Scientist: Let's begin with how the starting design sits. The target is an ArnR1-like winged helix-turn-helix domain-containing protein from Nitrososphaeria, and the binder is an 86-residue minibinder.
Target sequence: MEIYNDILSAIKLELTNGEAKPTRVQSLSNLAYDKLARYLDELESKKMIVQNPLGITEKGHDFLQDYDRIRDFVREMGVKYLDVSGRGEIYER
Starting design: SSLEEEIRLIRKALRAIREAKAAGKSAREVAEAIYRVYAENGRDIMGEFFYDIVTEASGGDEEKMHKILDEFERYLERRLRELLSQ

In silico complex, binder last:
Amino acid sequence: MEIYNDILSAIKLELTNGEAKPTRVQSLSNLAYDKLARYLDELESKKMIVQNPLGITEKGHDFLQDYDRIRDFVREMGVKYLDVSGRGEIYER
Amino acid sequence: SSLEEEIRLIRKALRAIREAKAAGKSAREVAEAIYRVYAENGRDIMGEFFYDIVTEASGGDEEKMHKILDEFERYLERRLRELLSQ
């Protein structure tokens, strides 16, 4: 979940500068190349991005907004085991 | 993605929570009802994520899960008031 948010945020930022290139997204997300490639395929299969050229769909933008709301909720509760984690991976990169 | 869409989504989620509680549903059933609201409104990935957070954080414990869901209901109520004041 955090990884999805990081990748989508990097794509969004690079699109404001023109074109989002995978090598720039890799640098911003701090991921190994093969791991980024797998995540991009996952995000595309979920209809959150398009590739060649790299872009964000409306569903991808909705995810970014929803992630912010969930982060706000978790922060308000102040409980450590309510970490925003996608299948137990949020604190592991 | 609009203010109106966000208000409608929150109202649907609050209604689902309250109806499931009034029907005596288990905490898992309340969480499932929230998931369905997200899924029916094109937010299935976030609905799935929320469900996983609730189950993981509670360890599947019914009492803890109810507490988390009560906290979420209050959060949604607060967010709704904030949005309606704009």

Colleague: The binder lies mainly against the target's helices, using its own helices 1, 3 and 4 and the loop just before helix 3. From that loop, binder R43 forms salt bridges with the target's D62 and D66. On helix 3, binder I45, M46 and F49 cover a largely nonpolar patch that includes the target's M1, F63 and I70. On helix 4, binder E71, F72 and Y75 sit against the target's F73. On helix 1, binder E6 pairs with the target's R69. Structures and outcomes here are all computed, not measured, so every statement about binding is a prediction.

Scientist: Is the F49->D variant worth pursuing for binding?

Colleague: No, it is predicted to bind worse, so the starting design stays the reference. F49, on binder helix 3, rests against the target's M1 and I70. With D49, the model doesn't place the binder reliably enough to read its contacts. The likely reason is polarity: a small, charged side chain replaces a large nonpolar one facing nonpolar neighbors.

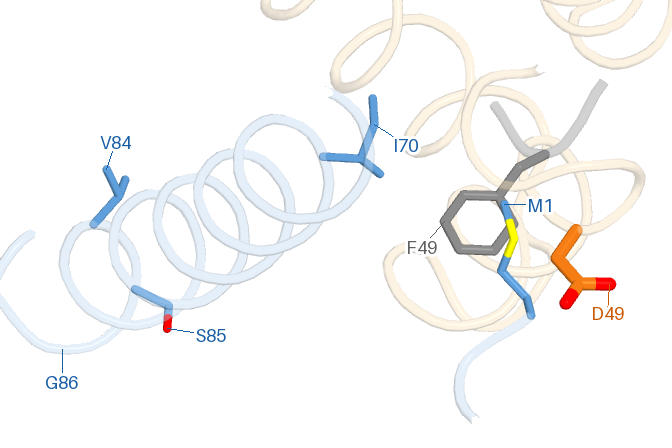
Binder F49 (gray) and its replacement D49 (orange), with target residues M1, I70, V84, S85 and G86 in blue. These views use one predicted model apiece and draw its polar contacts as dashes; the discussion ignores those that don't recur across predictions.

Scientist: E6->R + M46->I + T55->M: keep or toss, binding-wise?

Colleague: Toss; predicted binding worsens, and the reference is unchanged. E6, on helix 1, pairs with the target's R69, while M46, on helix 3, touches the target's F63, D66, Y67 and I70. T55, also on helix 3, has no steady contact. The new contacts can't be read with confidence. R6 would put a positive charge near R69, which may hurt, but nothing here separates the three mutations.

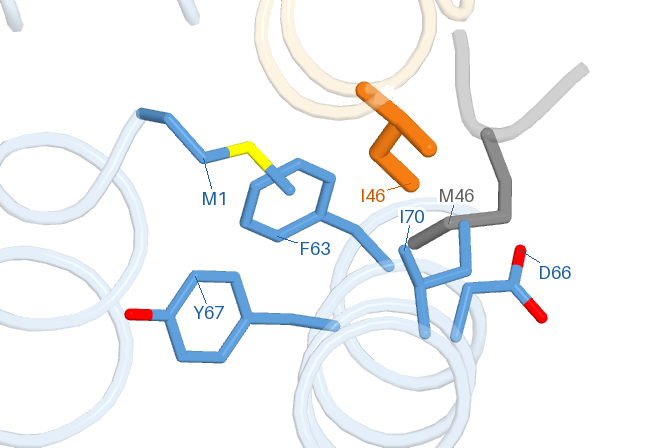
Binder M46 and its replacement I46, with target residues M1, F63, D66, Y67 and I70.

Scientist: How should the R43->N + F49->V variant be ranked against the reference in binding the target?

Colleague: Below the reference, by prediction, so neither mutation is carried forward. R43 holds salt bridges to the target's D62 and D66, and F49 covers M1 and I70. Again, no dependable contacts emerge for the new side chains. N43 has no charge to offer the two acids and V49 is smaller than phenylalanine, so either could plausibly contribute.

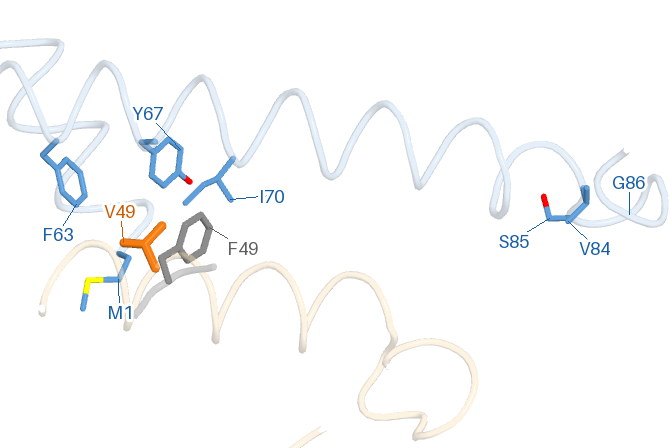
Binder F49 and its replacement V49, with target residues M1, F63, Y67, I70, V84, S85 and G86.

Scientist: Hypothetically, would E6->W make this binder worse at binding the target or better?

Colleague: Neither; predicted binding is about the same, and the reference keeps E6. Glutamate both touches the target's R69 and forms a salt bridge with it. Tryptophan loses the charge pairing but still lies against R69. Contact from the large aromatic side chain may make up for the lost salt bridge.

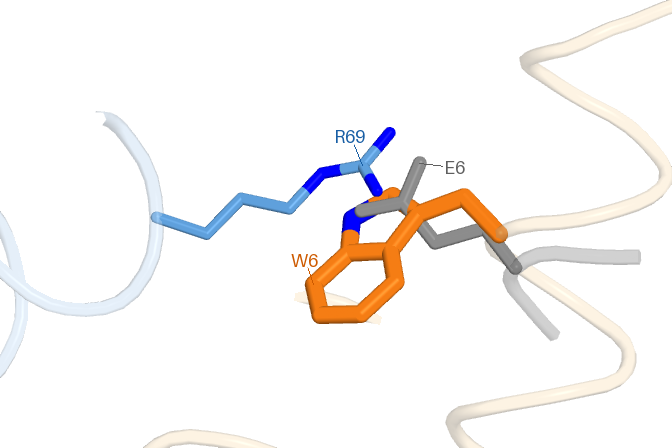
Binder E6 and its replacement W6, with target residue R69.

Scientist: Is the E5->R + A57->L variant worth pursuing for binding?

Colleague: Yes, it is predicted to bind better, and both mutations enter the reference. E5, on helix 1, has no steady contact, whereas R5 forms salt bridges with the target's E58 and D62. A57, on helix 3, touches the target's L82, a contact L57 doesn't keep. Opposite charges make R5 the likelier source of the gain, though the pair was never split.

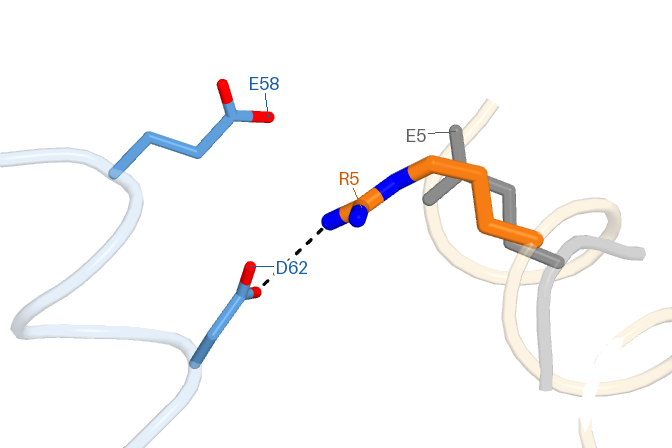
Binder E5 and its replacement R5, with target residues E58 and D62.

Scientist: R43->L: keep or toss, binding-wise?

Colleague: Toss; predicted binding worsens, and R43 stays in the reference. This is a single mutation, so the loss belongs to position 43. Arginine pairs with the target's D62 and D66 from the loop. The contacts of L43 can't be read reliably, but an uncharged, nonpolar side chain can't form those salt bridges, which probably explains the drop.

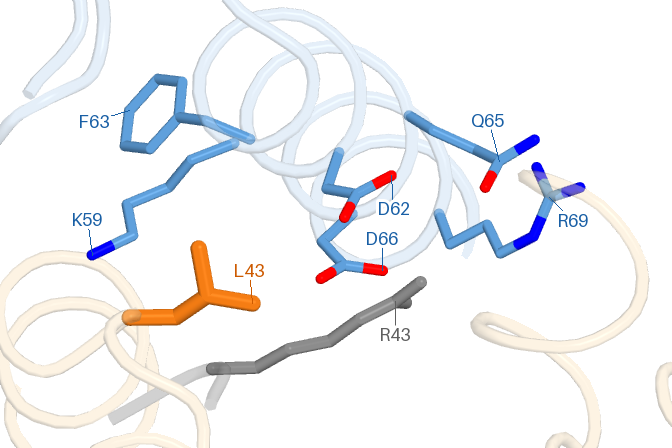
Binder R43 and its replacement L43, with target residues K59, D62, F63, Q65, D66 and R69.

Scientist: How should the E56->K + R79->D variant be ranked against the reference?

Colleague: Above it, by prediction, so both mutations are carried forward. R79, on helix 4, has no steady contact, but D79 forms a salt bridge with the target's R69. Position 56, on helix 3, has no steady contact before or after. The new charge pair is the visible candidate for the gain, though K56 can't be ruled out as a contributor.

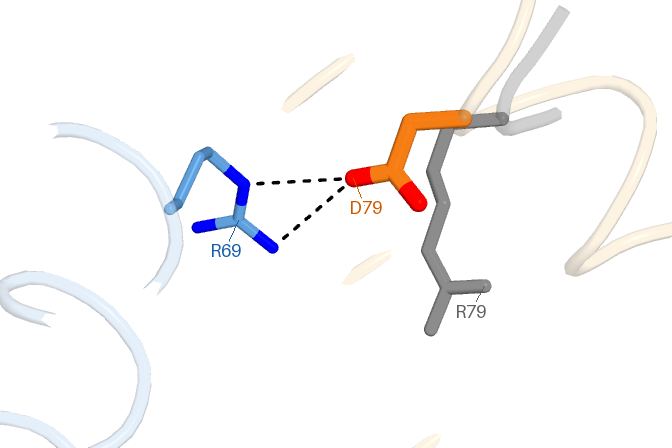
Binder R79 and its replacement D79, with target residue R69.

Scientist: Would V30->I + Y75->F make the binder worse at binding the target or better?

Colleague: Neither better nor worse, as far as the prediction goes, and the reference stays put. Position 30, on helix 2, has no steady target contact with either residue. On helix 4, Y75 lies against the target's R69, D72 and F73; F75 keeps all three and adds E76. The aromatic ring is common to both, so tyrosine's hydroxyl seems to matter little here.

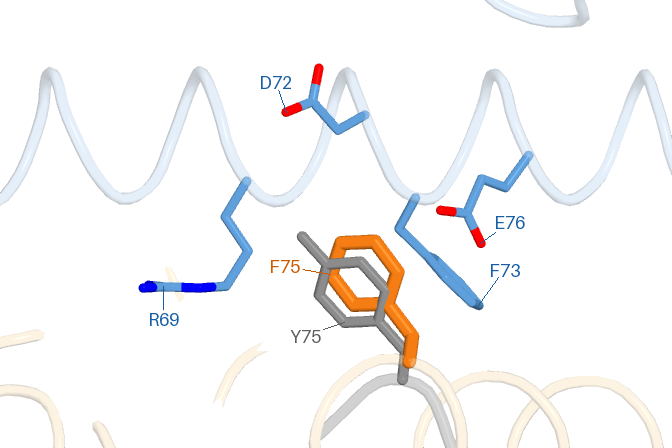
Binder Y75 and its replacement F75, with target residues R69, D72, F73 and E76.

Scientist: Is the R43->F + D79->N variant worth pursuing for binding?

Colleague: No, it is predicted to bind far worse, and the reference keeps R43 and D79. R43 pairs with the target's D62 and D66, and D79 pairs with R69. Both replacements are uncharged, so neither can form a salt bridge. That fits the large drop, although the new contacts are unreadable and the two losses can't be weighed separately.

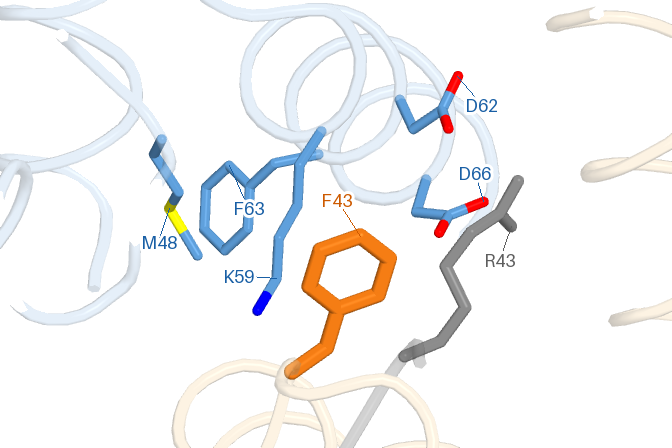
Binder R43 and its replacement F43, with target residues M48, K59, D62, F63 and D66.

Scientist: M46->I + E71->R + Y75->F: keep or toss, binding-wise?

Colleague: Keep; predicted binding improves, and all three join the reference. On helix 3, I46 gains the target's F63, loses I70, and keeps D66 and Y67. On helix 4, R71 gives up a salt bridge with the target's K80 but still covers F73 and M77, and F75 again adds E76. Binder S2 also gains a hydrogen bond to the target's Q65. With gains and losses mixed, the contacts don't show which mutation helps.

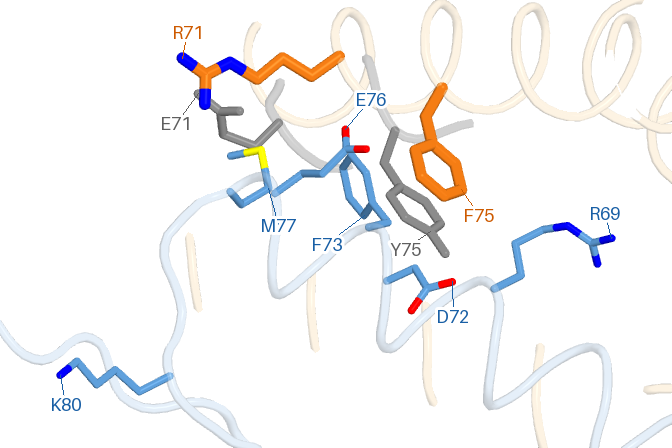
Binder Y75 and E71 with their replacements F75 and R71, and target residues R69, D72, F73, E76, M77 and K80.

Scientist: How should G42->E + R43->N be ranked against the reference?

Colleague: Level with it, by prediction, so the reference keeps G42 and R43. Both positions are in the loop. E42, like G42, only grazes the target's K59. N43 loses the salt bridges to D62 and D66 but makes a hydrogen bond to D66. Binder R5 also gives up the target's E58 and picks up Q65. Asparagine's polar side chain may recover part of what arginine supplied.

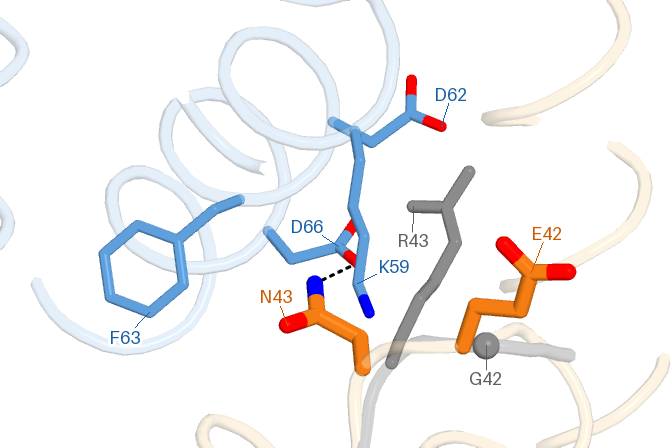
Binder R43 and G42 with their replacements N43 and E42, and target residues K59, D62, F63 and D66.

Scientist: Would D44->N + I53->R make this binder worse at binding the target or better?

Colleague: Far worse, according to the prediction, and neither mutation is kept. Both positions are on helix 3. D44 sits at the edge of the target's K59, and N44 loses even that. R53 still touches the target's V74, as I53 does, but a charged side chain suits a nonpolar valine poorly. That is a plausible reason, not an isolated one.

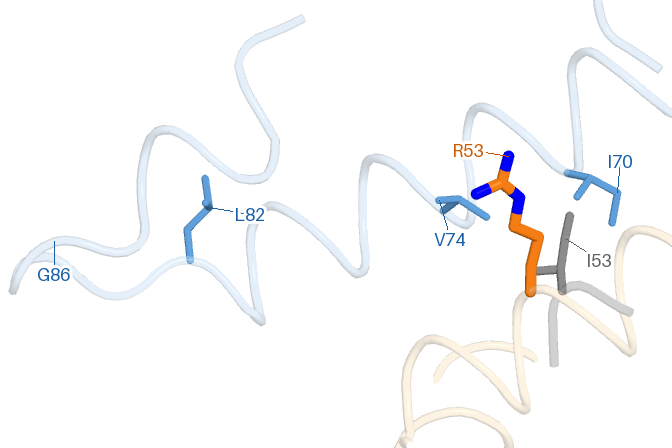
Binder I53 and its replacement R53, with target residues I70, V74, L82 and G86.

Scientist: Is the R43->K + I46->M variant worth pursuing for binding?

Colleague: No, it is predicted to bind far worse, so R43 and I46 stay in the reference. K43 keeps the salt bridge to the target's D66 but loses the one to D62. M46 gains M1 and I70 and loses Y67. The whole binder also shifts, and R5 loses its salt bridge with the target's E58. Positive charge alone evidently doesn't rescue this pair, but the shift blurs which mutation is responsible.

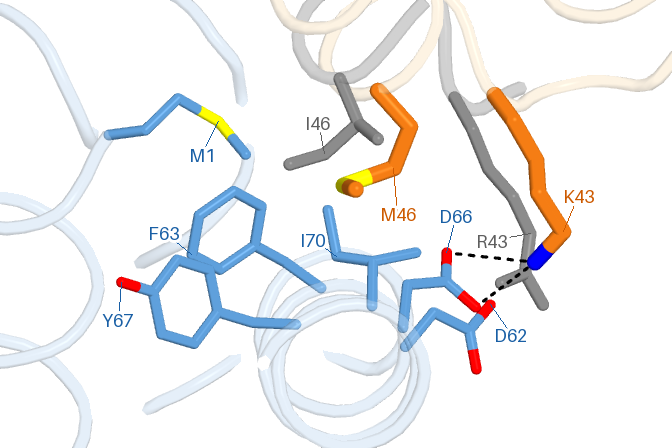
Binder I46 and R43 with their replacements M46 and K43, and target residues M1, D62, F63, D66, Y67 and I70.

Scientist: S2->N + R5->N + I53->Q: keep or toss, binding-wise?

Colleague: Toss; predicted binding worsens, and the reference is unchanged. On helix 1, N2 loses the hydrogen bond to the target's Q65, and N5 loses the salt bridges to E58 and D62. On helix 3, Q53 still touches V74. The missing charge at position 5 is a likely factor, but the three mutations come as a set.

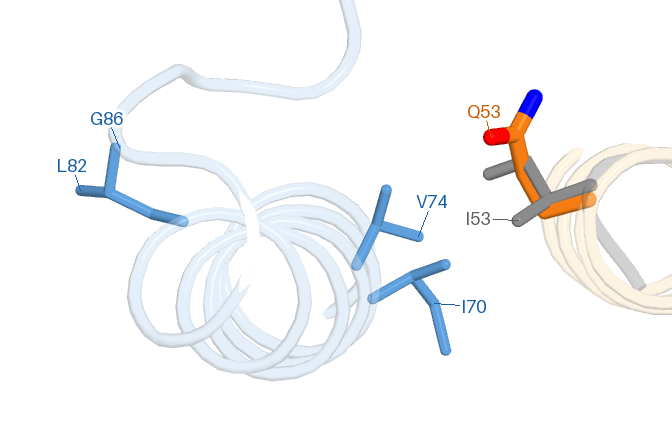
Binder I53 and its replacement Q53, with target residues I70, V74, L82 and G86.

Scientist: How should E6->R + I10->L + I45->E be ranked against the reference?

Colleague: Above it, by prediction, and all three are carried forward. On helix 1, E6 pairs with the target's R69 but sits near the like charges of D62 and D66. R6 reverses this, pairing with D66 while staying close to R69. L10 loses contact with R69. On helix 3, E45 gives up the target's M1 and F63 but gains a salt bridge with K46. The new charge pairs may drive the gain, though no single mutation can claim it.

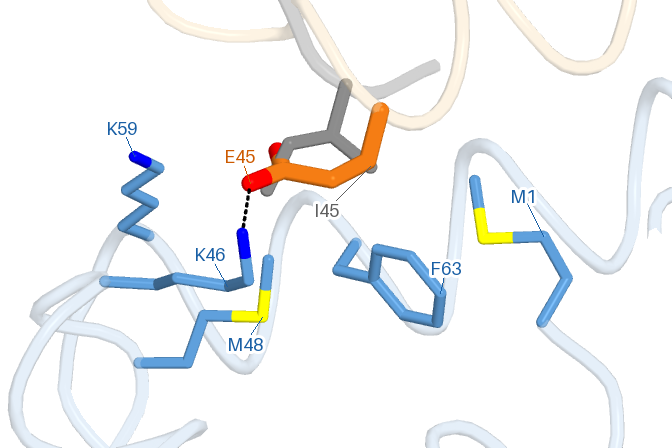
Binder I45 and its replacement E45, with target residues M1, K46, M48, K59 and F63.

Scientist: Would A31->L make the binder worse at binding the target or better?

Colleague: Better, the prediction says, so L31 enters the reference. It is a single mutation on helix 2, and neither alanine nor leucine has a steady target contact. Elsewhere, binder F50 gains the target's F73, while R43 loses some contact with D66. Those small changes don't really explain the improvement.

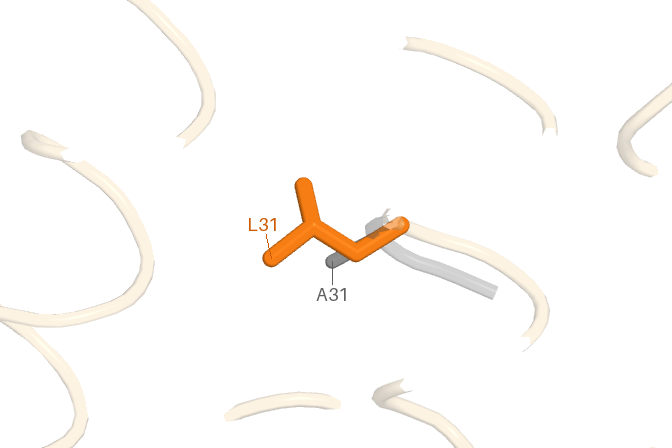
Binder A31 and its replacement L31, with no target residue close enough to be drawn.

Scientist: Is the R5->N + R78->K + D79->A variant worth pursuing for binding?

Colleague: No, it is predicted to bind far worse, and none of the three is kept. N5 loses the salt bridges to the target's E58 and D62. On helix 4, K78 loses the one R78 makes with E76, and A79 loses the one D79 makes with R69. Losing so many charge pairs together fits a large drop, but doesn't say which matters most.

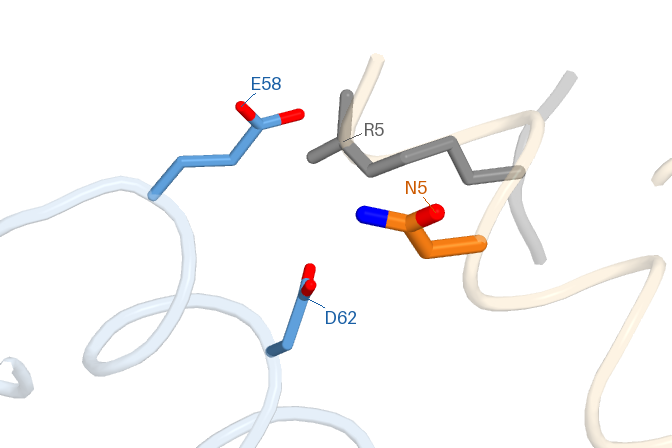
Binder R5 and its replacement N5, with target residues E58 and D62.

Scientist: I53->L: keep or toss, binding-wise?

Colleague: Either; predicted binding is about the same, and the reference keeps I53. Isoleucine and leucine both rest against the target's V74 from helix 3. They are similar in size and both nonpolar, which probably explains the tie, even though E45 loses its salt bridge with the target's K46.

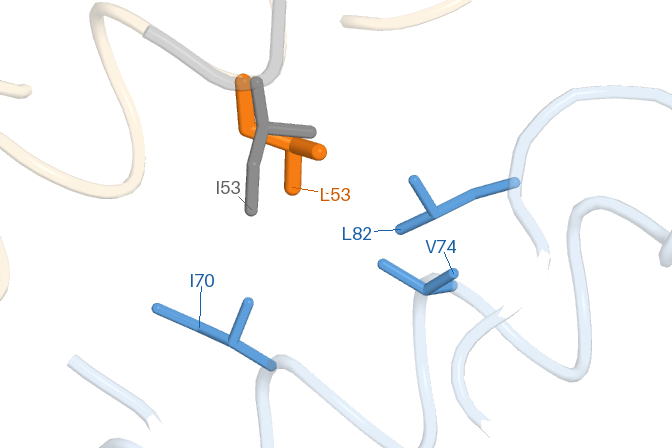
Binder I53 and its replacement L53, with target residues I70, V74 and L82.

Scientist: Which design finishes on top, then?

Colleague: The one that took on A31->L, which is predicted to bind far better than the starting design.
Best design: SSLERRIRLLRKALRAIREAKAAGKSAREVLEAIYRVYAENGRDEIGEFFYDIVTKLSGGDEEKMHKILDRFERFLERDLRELLSQ

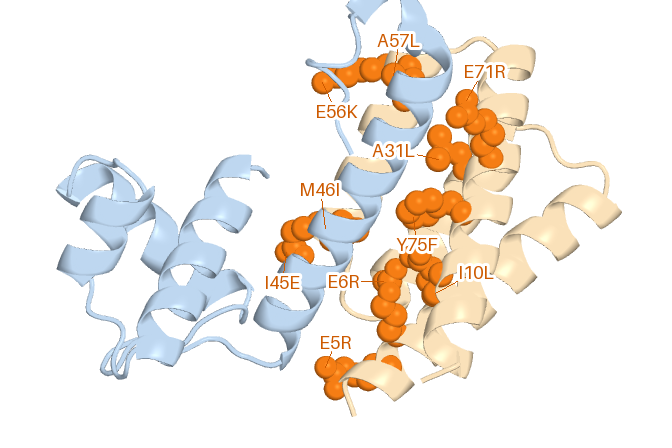
The whole final complex, with the target in pale blue, the binder in pale orange, and the side chains that differ from the start as orange spheres.

Scientist: What does this target want from a binder?

Colleague: The predictions favor matching its charges around a nonpolar center. Facing the target's acidic E58, D62 and D66, they favor arginine at binder positions 5, 6 and 43. Position 43 has the clearest evidence: leucine alone is worse, and phenylalanine and lysine both appear in much weaker designs. Asparagine there is less clear, level in one pair and worse in another. Position 6 is more tolerant, since tryptophan matches glutamate in the starting design, and arginine appears in both a losing and a winning set.

Scientist: And the target's basic residues?

Colleague: They call for acids: D79 toward R69, D44 toward K59, and E45 toward K46 and K59. Replacing D79 or D44 with an uncharged residue occurs only in designs that fall far behind, always alongside other mutations. R78 pairs with the target's E76, and its one swap to lysine is likewise in a losing set.

Scientist: What about the nonpolar center?

Colleague: Position 49 favors a large nonpolar side chain against M1, Y67 and I70; aspartate alone is worse there, and valine appears in a losing pair. Position 53 accepts isoleucine or leucine beside V74, while arginine and glutamine appear only in losing sets. Position 46 looks best with isoleucine, though it was never tested alone. Position 75 wants an aromatic ring near F73, with phenylalanine and tyrosine looking similar. So the things to avoid are a charge at position 49, probably polar residues at 53, and giving up the charge pairs at the rim. A31->L adds a caution: a residue that doesn't touch the target can still shift the prediction, for reasons the contacts don't reveal.